# Shaping a minibinder for an ArsR-type protein

The target is a bacterial protein containing an ArsR-type helix-turn-helix domain. Its binding site is a mostly helical surface of nonpolar side chains, interspersed with charged ones and extended by loops near both ends of the chain.

Target sequence: MTDKPLSADELVEALKALANPVRMQIVEWLRDQEGEFAEYEPIADRTEVGVCISHLKAKSGLAQSTVSSYMSTLERAGLVHSTRVGKWTHFKLDEERMKAVADAVSGR

Starting binder, 63 residues in three helices: SEARFRRNAAILIRIVNVLMDWPGEDEESTRRLRERWLRALERHGDPEAVFEALAERARRRSR

All structures and outcomes here are computed, and none comes from measurement. Each step modifies the best design so far, initially the starting binder, and is compared with it. Replacements always refer to binder residues.

## Step 1: M20→I, E25→D, E52→P

What do these replacements do to affinity? They sharply reduce it in the prediction.

D25 keeps the salt bridge to target R108, and position 20 remains marginal. P52 loses the salt bridge to target K16 and, lacking a backbone NH, may disrupt helix 3.

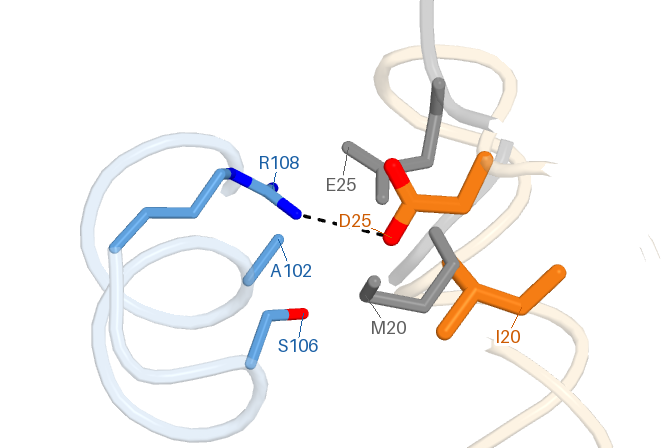
E25→D and M20→I near target A102, S106 and R108, with old side chains gray, new ones orange and target residues blue. In every panel, a dashed line is a polar contact in that particular model; some don't hold up in repeat predictions, and the text doesn't count them.

## Step 2: I15→L, V18→L, S62→R

Is this variant worth synthesizing for tighter binding? Probably not, as predicted binding is about unchanged.

Position 15 gives up target A19, position 18 gains target V27 but loses its backbone hydrogen bond to target R31, and R62 grazes target P5 and L6. Gains and losses may cancel.

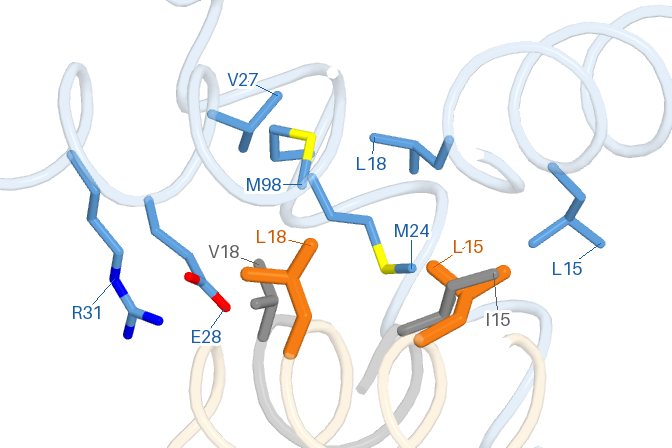
V18→L and I15→L beside target L18, M24, V27 and E28.

## Step 3: I15→L, S29→R, P47→L

Is binding lost here? No, it is predicted to improve, and all three replacements carry forward.

Binder L15 keeps target L18 and M24 but leaves A19, which binder L47 now brushes. R29 reaches target R108 despite their like charges. Elsewhere, binder A55 and A58 gain target L11 and A104, respectively. No single replacement can take the credit.

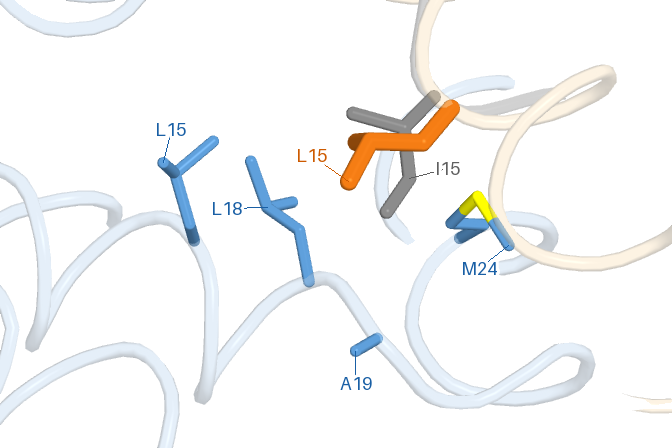
I15→L among target L15, L18, A19 and M24.

## Step 4: L12→V, L15→I, L33→A

True or false: these replacements would cost binding. True, and the predicted loss is large.

Position 12 stays off the interface, and I15 regains target A19. Shortening L33 in helix 2 removes its packing against target V105 and S106, a plausible cause.

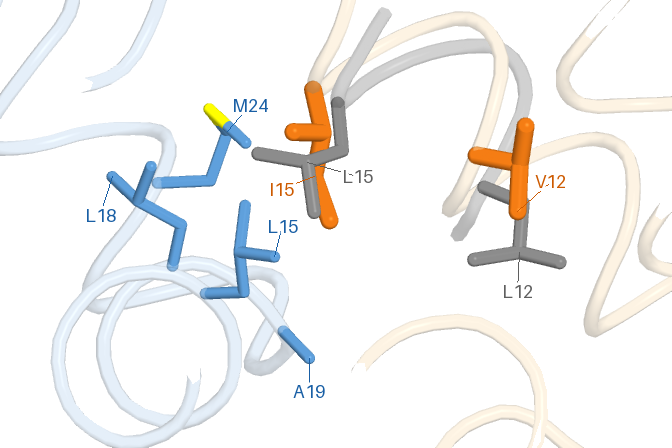
L15→I and L12→V with target L15, L18, A19 and M24.

## Step 5: R14→Y, L15→I, A55→T

What happens to binding with this set? It is expected to deteriorate greatly.

R14 hydrogen-bonds to target Q25 and the P21 backbone and forms a salt bridge with E28. Neutral Y14 trades these for packing and a hydrogen bond to E28. I15 adds target A19 and T55 adds target V12, apparently without compensating.

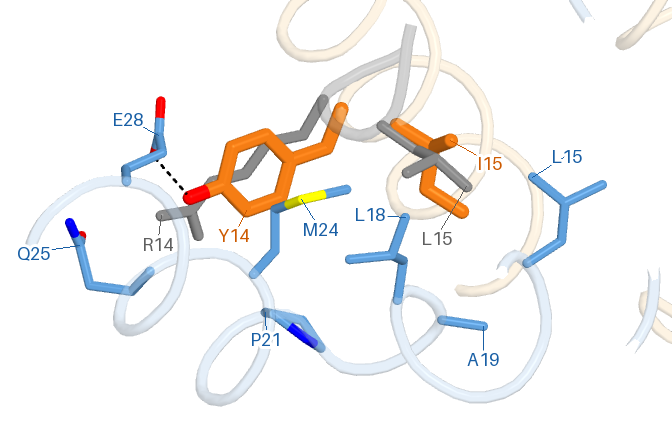
R14→Y and L15→I near target A19, P21, M24, Q25 and E28.

## Step 6: W37→I, A55→I, R61→H

How does affinity respond to these replacements? Predicted affinity falls steeply.

Beforehand, W37 rests on target V105, A55 fits against target A8 and L11, and R61 hydrogen-bonds to the backbone of target A104. The variant cannot be placed reliably, so there are no new contacts to explain the fall.

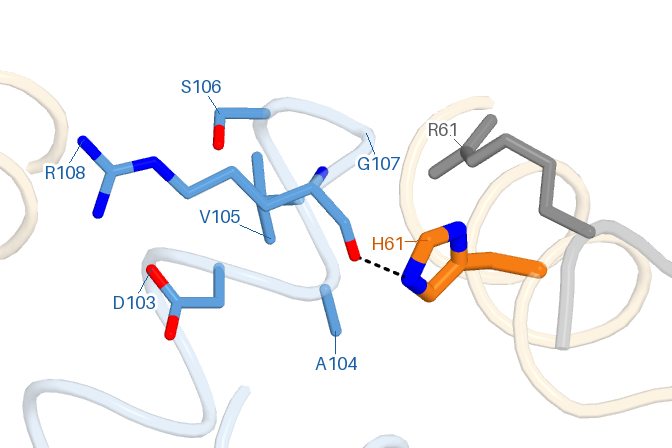
R61→H beside target residues D103 through R108.

## Step 7: R14→K, F51→Y, R59→P

Would this variant be worth making for a tighter grip? No, it is predicted to bind far worse.

K14 retains only target M24, suggesting that charge alone cannot replace arginine's hydrogen bonding. Y51 adds target V12, while P59 loses a faint contact with target A8 and may distort helix 3.

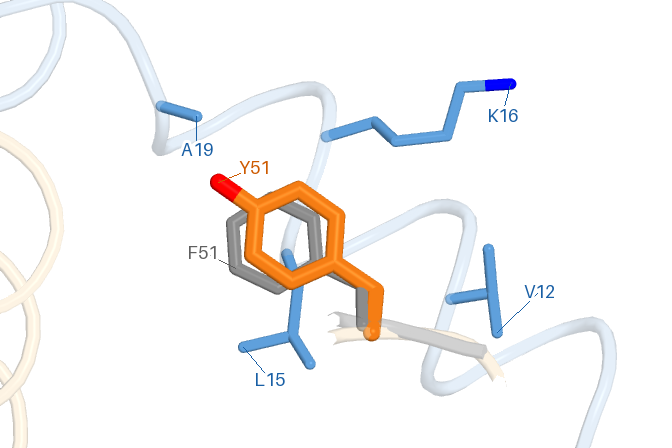
F51→Y against target V12, L15, K16 and A19.

## Step 8: R29→A, F51→V, L54→A

Does the binder lose binding with these? Yes, modelled binding declines.

F51's ring spans target L15, K16 and A19, whereas the smaller valine covers V12 and L15. A29 loses target R108, and position 54 stays peripheral. Reduced packing may be responsible.

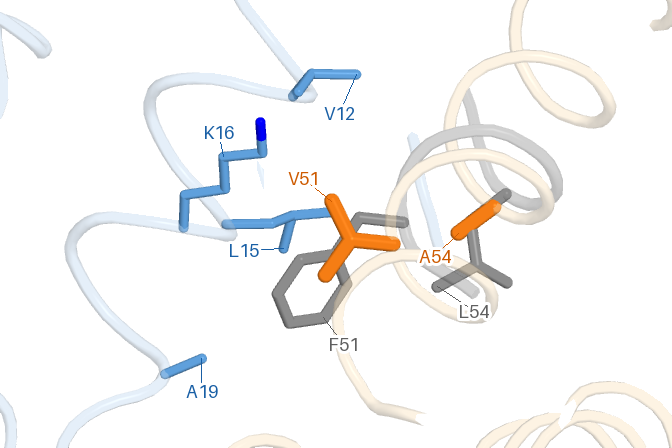
F51→V and L54→A near target V12, L15, K16 and A19.

## Step 9: V18→I, R59→E, R61→E

True or false: this combination would weaken binding. False, as predicted binding is roughly retained.

I18 preserves valine's contacts with target M24, E28 and R31, and position 59 still skims target A8. E61 drops the hydrogen bond to target A104, which appears dispensable. The step 3 design stays in place.

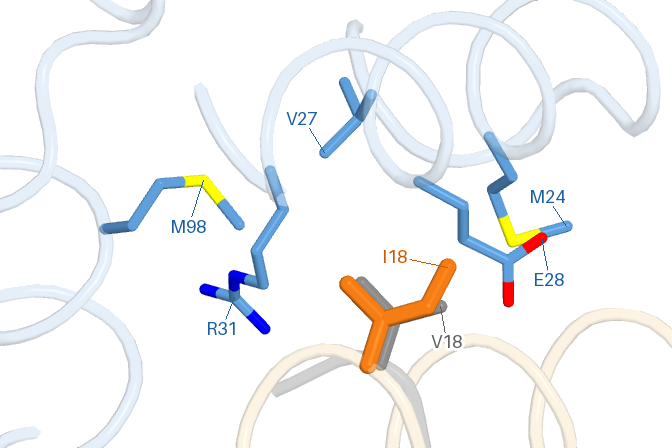
V18→I among target M24, V27, E28, R31 and M98.

## Step 10: L19→W, W22→N, E48→K

What becomes of binding here? It deteriorates severely in the prediction.

No dependable complex emerges, so only the old contacts offer clues. Tryptophan may crowd L19's place against target V101 and A102, asparagine probably cannot match W22's coverage of target M98 and K99, and K48 may repel target K16, formerly a salt-bridge partner.

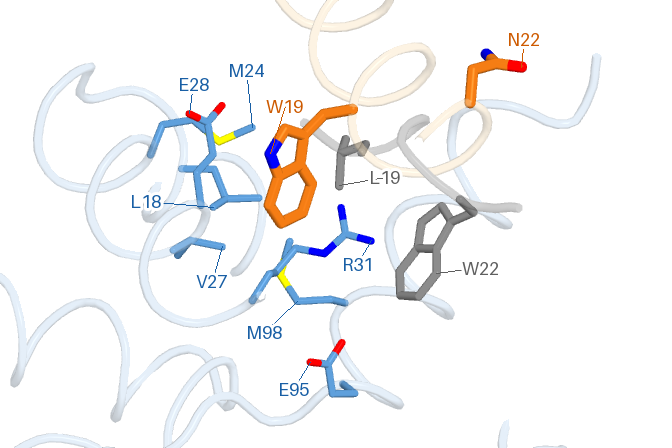
L19→W and W22→N with target L18, R31, E95 and M98.

## Step 11: R14→H, M20→L, E48→S

What does this trio do to affinity? It lowers the computed affinity.

The shorter H14 hydrogen-bonds to target E28 but misses Q25 and P21. L20 loosens the contact with target S106, and S48 loses the salt bridge to target K16. Any of these could contribute.

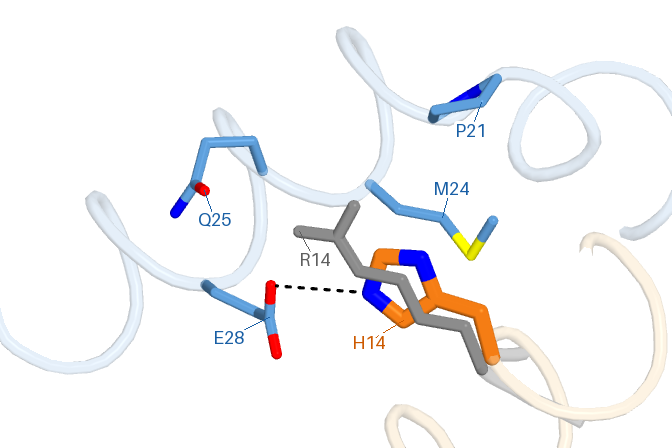
R14→H near target P21, M24, Q25 and E28.

## Step 12: V18→F, L19→E, L33→F

Is this one worth synthesizing to strengthen binding? No, far weaker binding is expected.

Its position on the target is uncertain. E19 would put a charge where leucine meets nonpolar target V101 and A102, and the phenylalanines may be too bulky beside target M24 and V105.

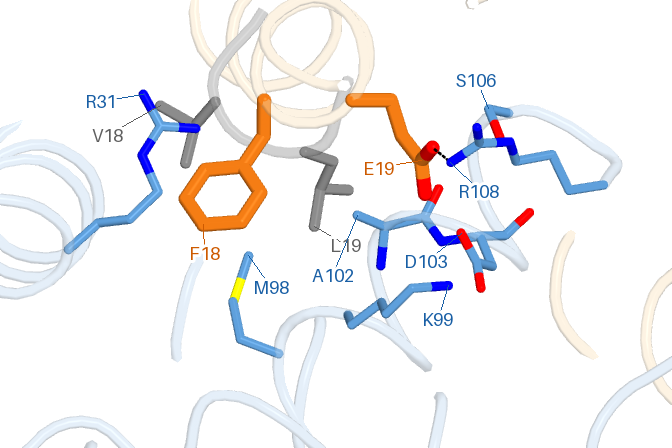
V18→F and L19→E with target R31, M98, K99 and A102.

## Step 13: P23→A, R59→V, S62→R

Is any binding lost with these replacements? No, the prediction shows a gain, and this becomes the best design so far.

All three positions previously had little or no contact. Now A23 meets target A102, V59 sits against target A8, and R62 lies on target P5 while hydrogen-bonding to the L6 backbone. This wider footprint may outweigh losses elsewhere, including binder R14's salt bridge to target E28.

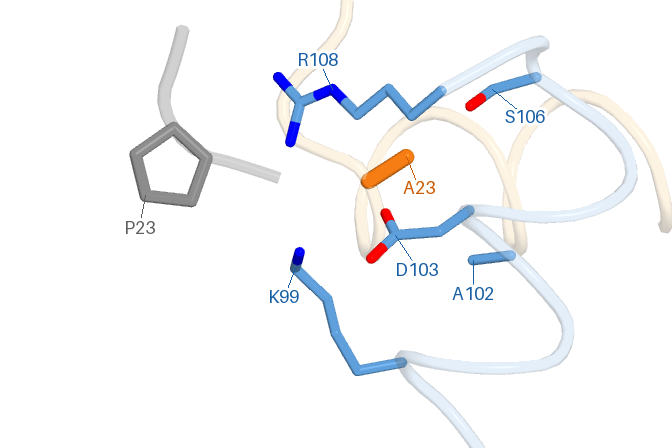
P23→A near target K99, A102 and S106, with the old binder laid onto the new pose.

## Step 14: R14→M, G24→A, L47→W

True or false: the binder would give up some binding here. True, predicted binding drops.

M14 contacts target P21 and M24 but loses arginine's hydrogen bond to Q25, a possible cause. A24 stays marginal, and W47's added packing against target K16 and A19 does not rescue the variant.

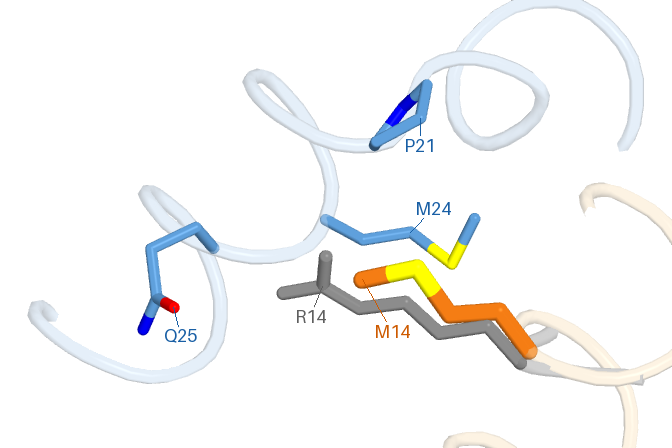
R14→M beside target P21, M24 and Q25.

## Step 15: E48→L, F51→M, A58→H

How does binding fare with this set? It is predicted to worsen.

L48 still touches target K16 but cannot pair with its charge, and M51 loses target A19. These losses may outweigh H58's new contacts with target L6 and L11.

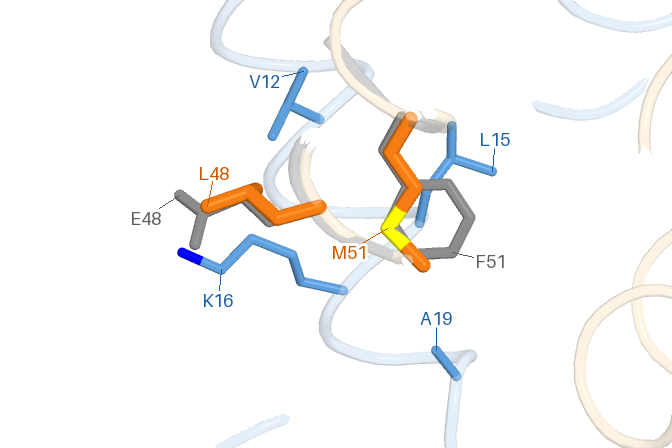
F51→M and E48→L near target V12, L15, K16 and A19.

## Step 16: L15→F, M20→F, R62→H

What effect do these have on affinity? They greatly reduce predicted affinity.

F15 adds target L15 and A19, and F20 adds target V105, but H62 lets go of target P5 and L6. That loss or strain from the larger rings could be responsible; the contacts do not settle which.

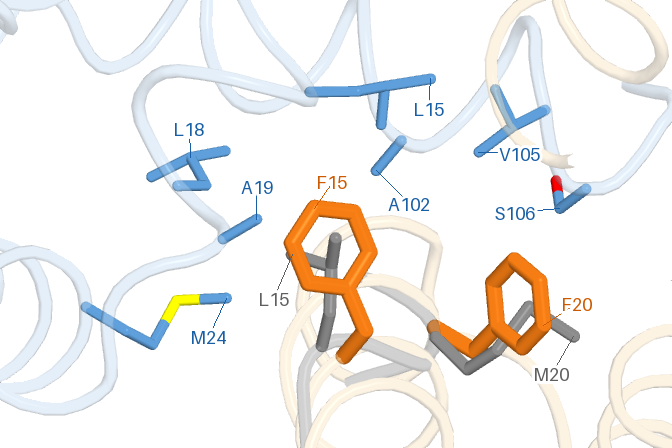
L15→F and M20→F with target L15, A19, V105 and S106.

## The resulting design

The best design overall comes from step 13 and is predicted to bind better than the start. It carries I15→L, P23→A, S29→R, P47→L, R59→V and S62→R.

Final sequence: SEARFRRNAAILIRLVNVLMDWAGEDEERTRRLRERWLRALERHGDLEAVFEALAERAVRRRR

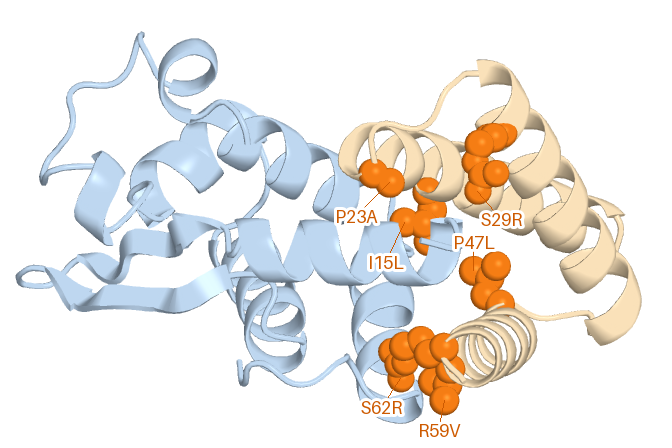
The final complex, with the target pale blue, the binder pale orange and side chains that differ from the start as orange spheres.

## What this target wants

Because replacements come in groups, preferences at single positions are inferences.

In binder helix 1, the predictions favor arginine at 14 to reach target Q25, and moderate aliphatic side chains at 15, 18 and 19 along target L18, M24, E28 and A102. They also favor tryptophan at 22 over target M98 and K99, and alanine at 23. In helix 2, they favor keeping L33 and W37 near target V105.

In helix 3, they favor glutamate at 48 for target K16, phenylalanine at 51 across target L15 and A19, small nonpolar residues at 55 and 59 beside target A8, and arginine at 62 for target P5 and L6.

They disfavor proline at binder positions 52 and 59, aromatic rings at 15, 18 and 19, a negative charge at 19 and a positive one at 48.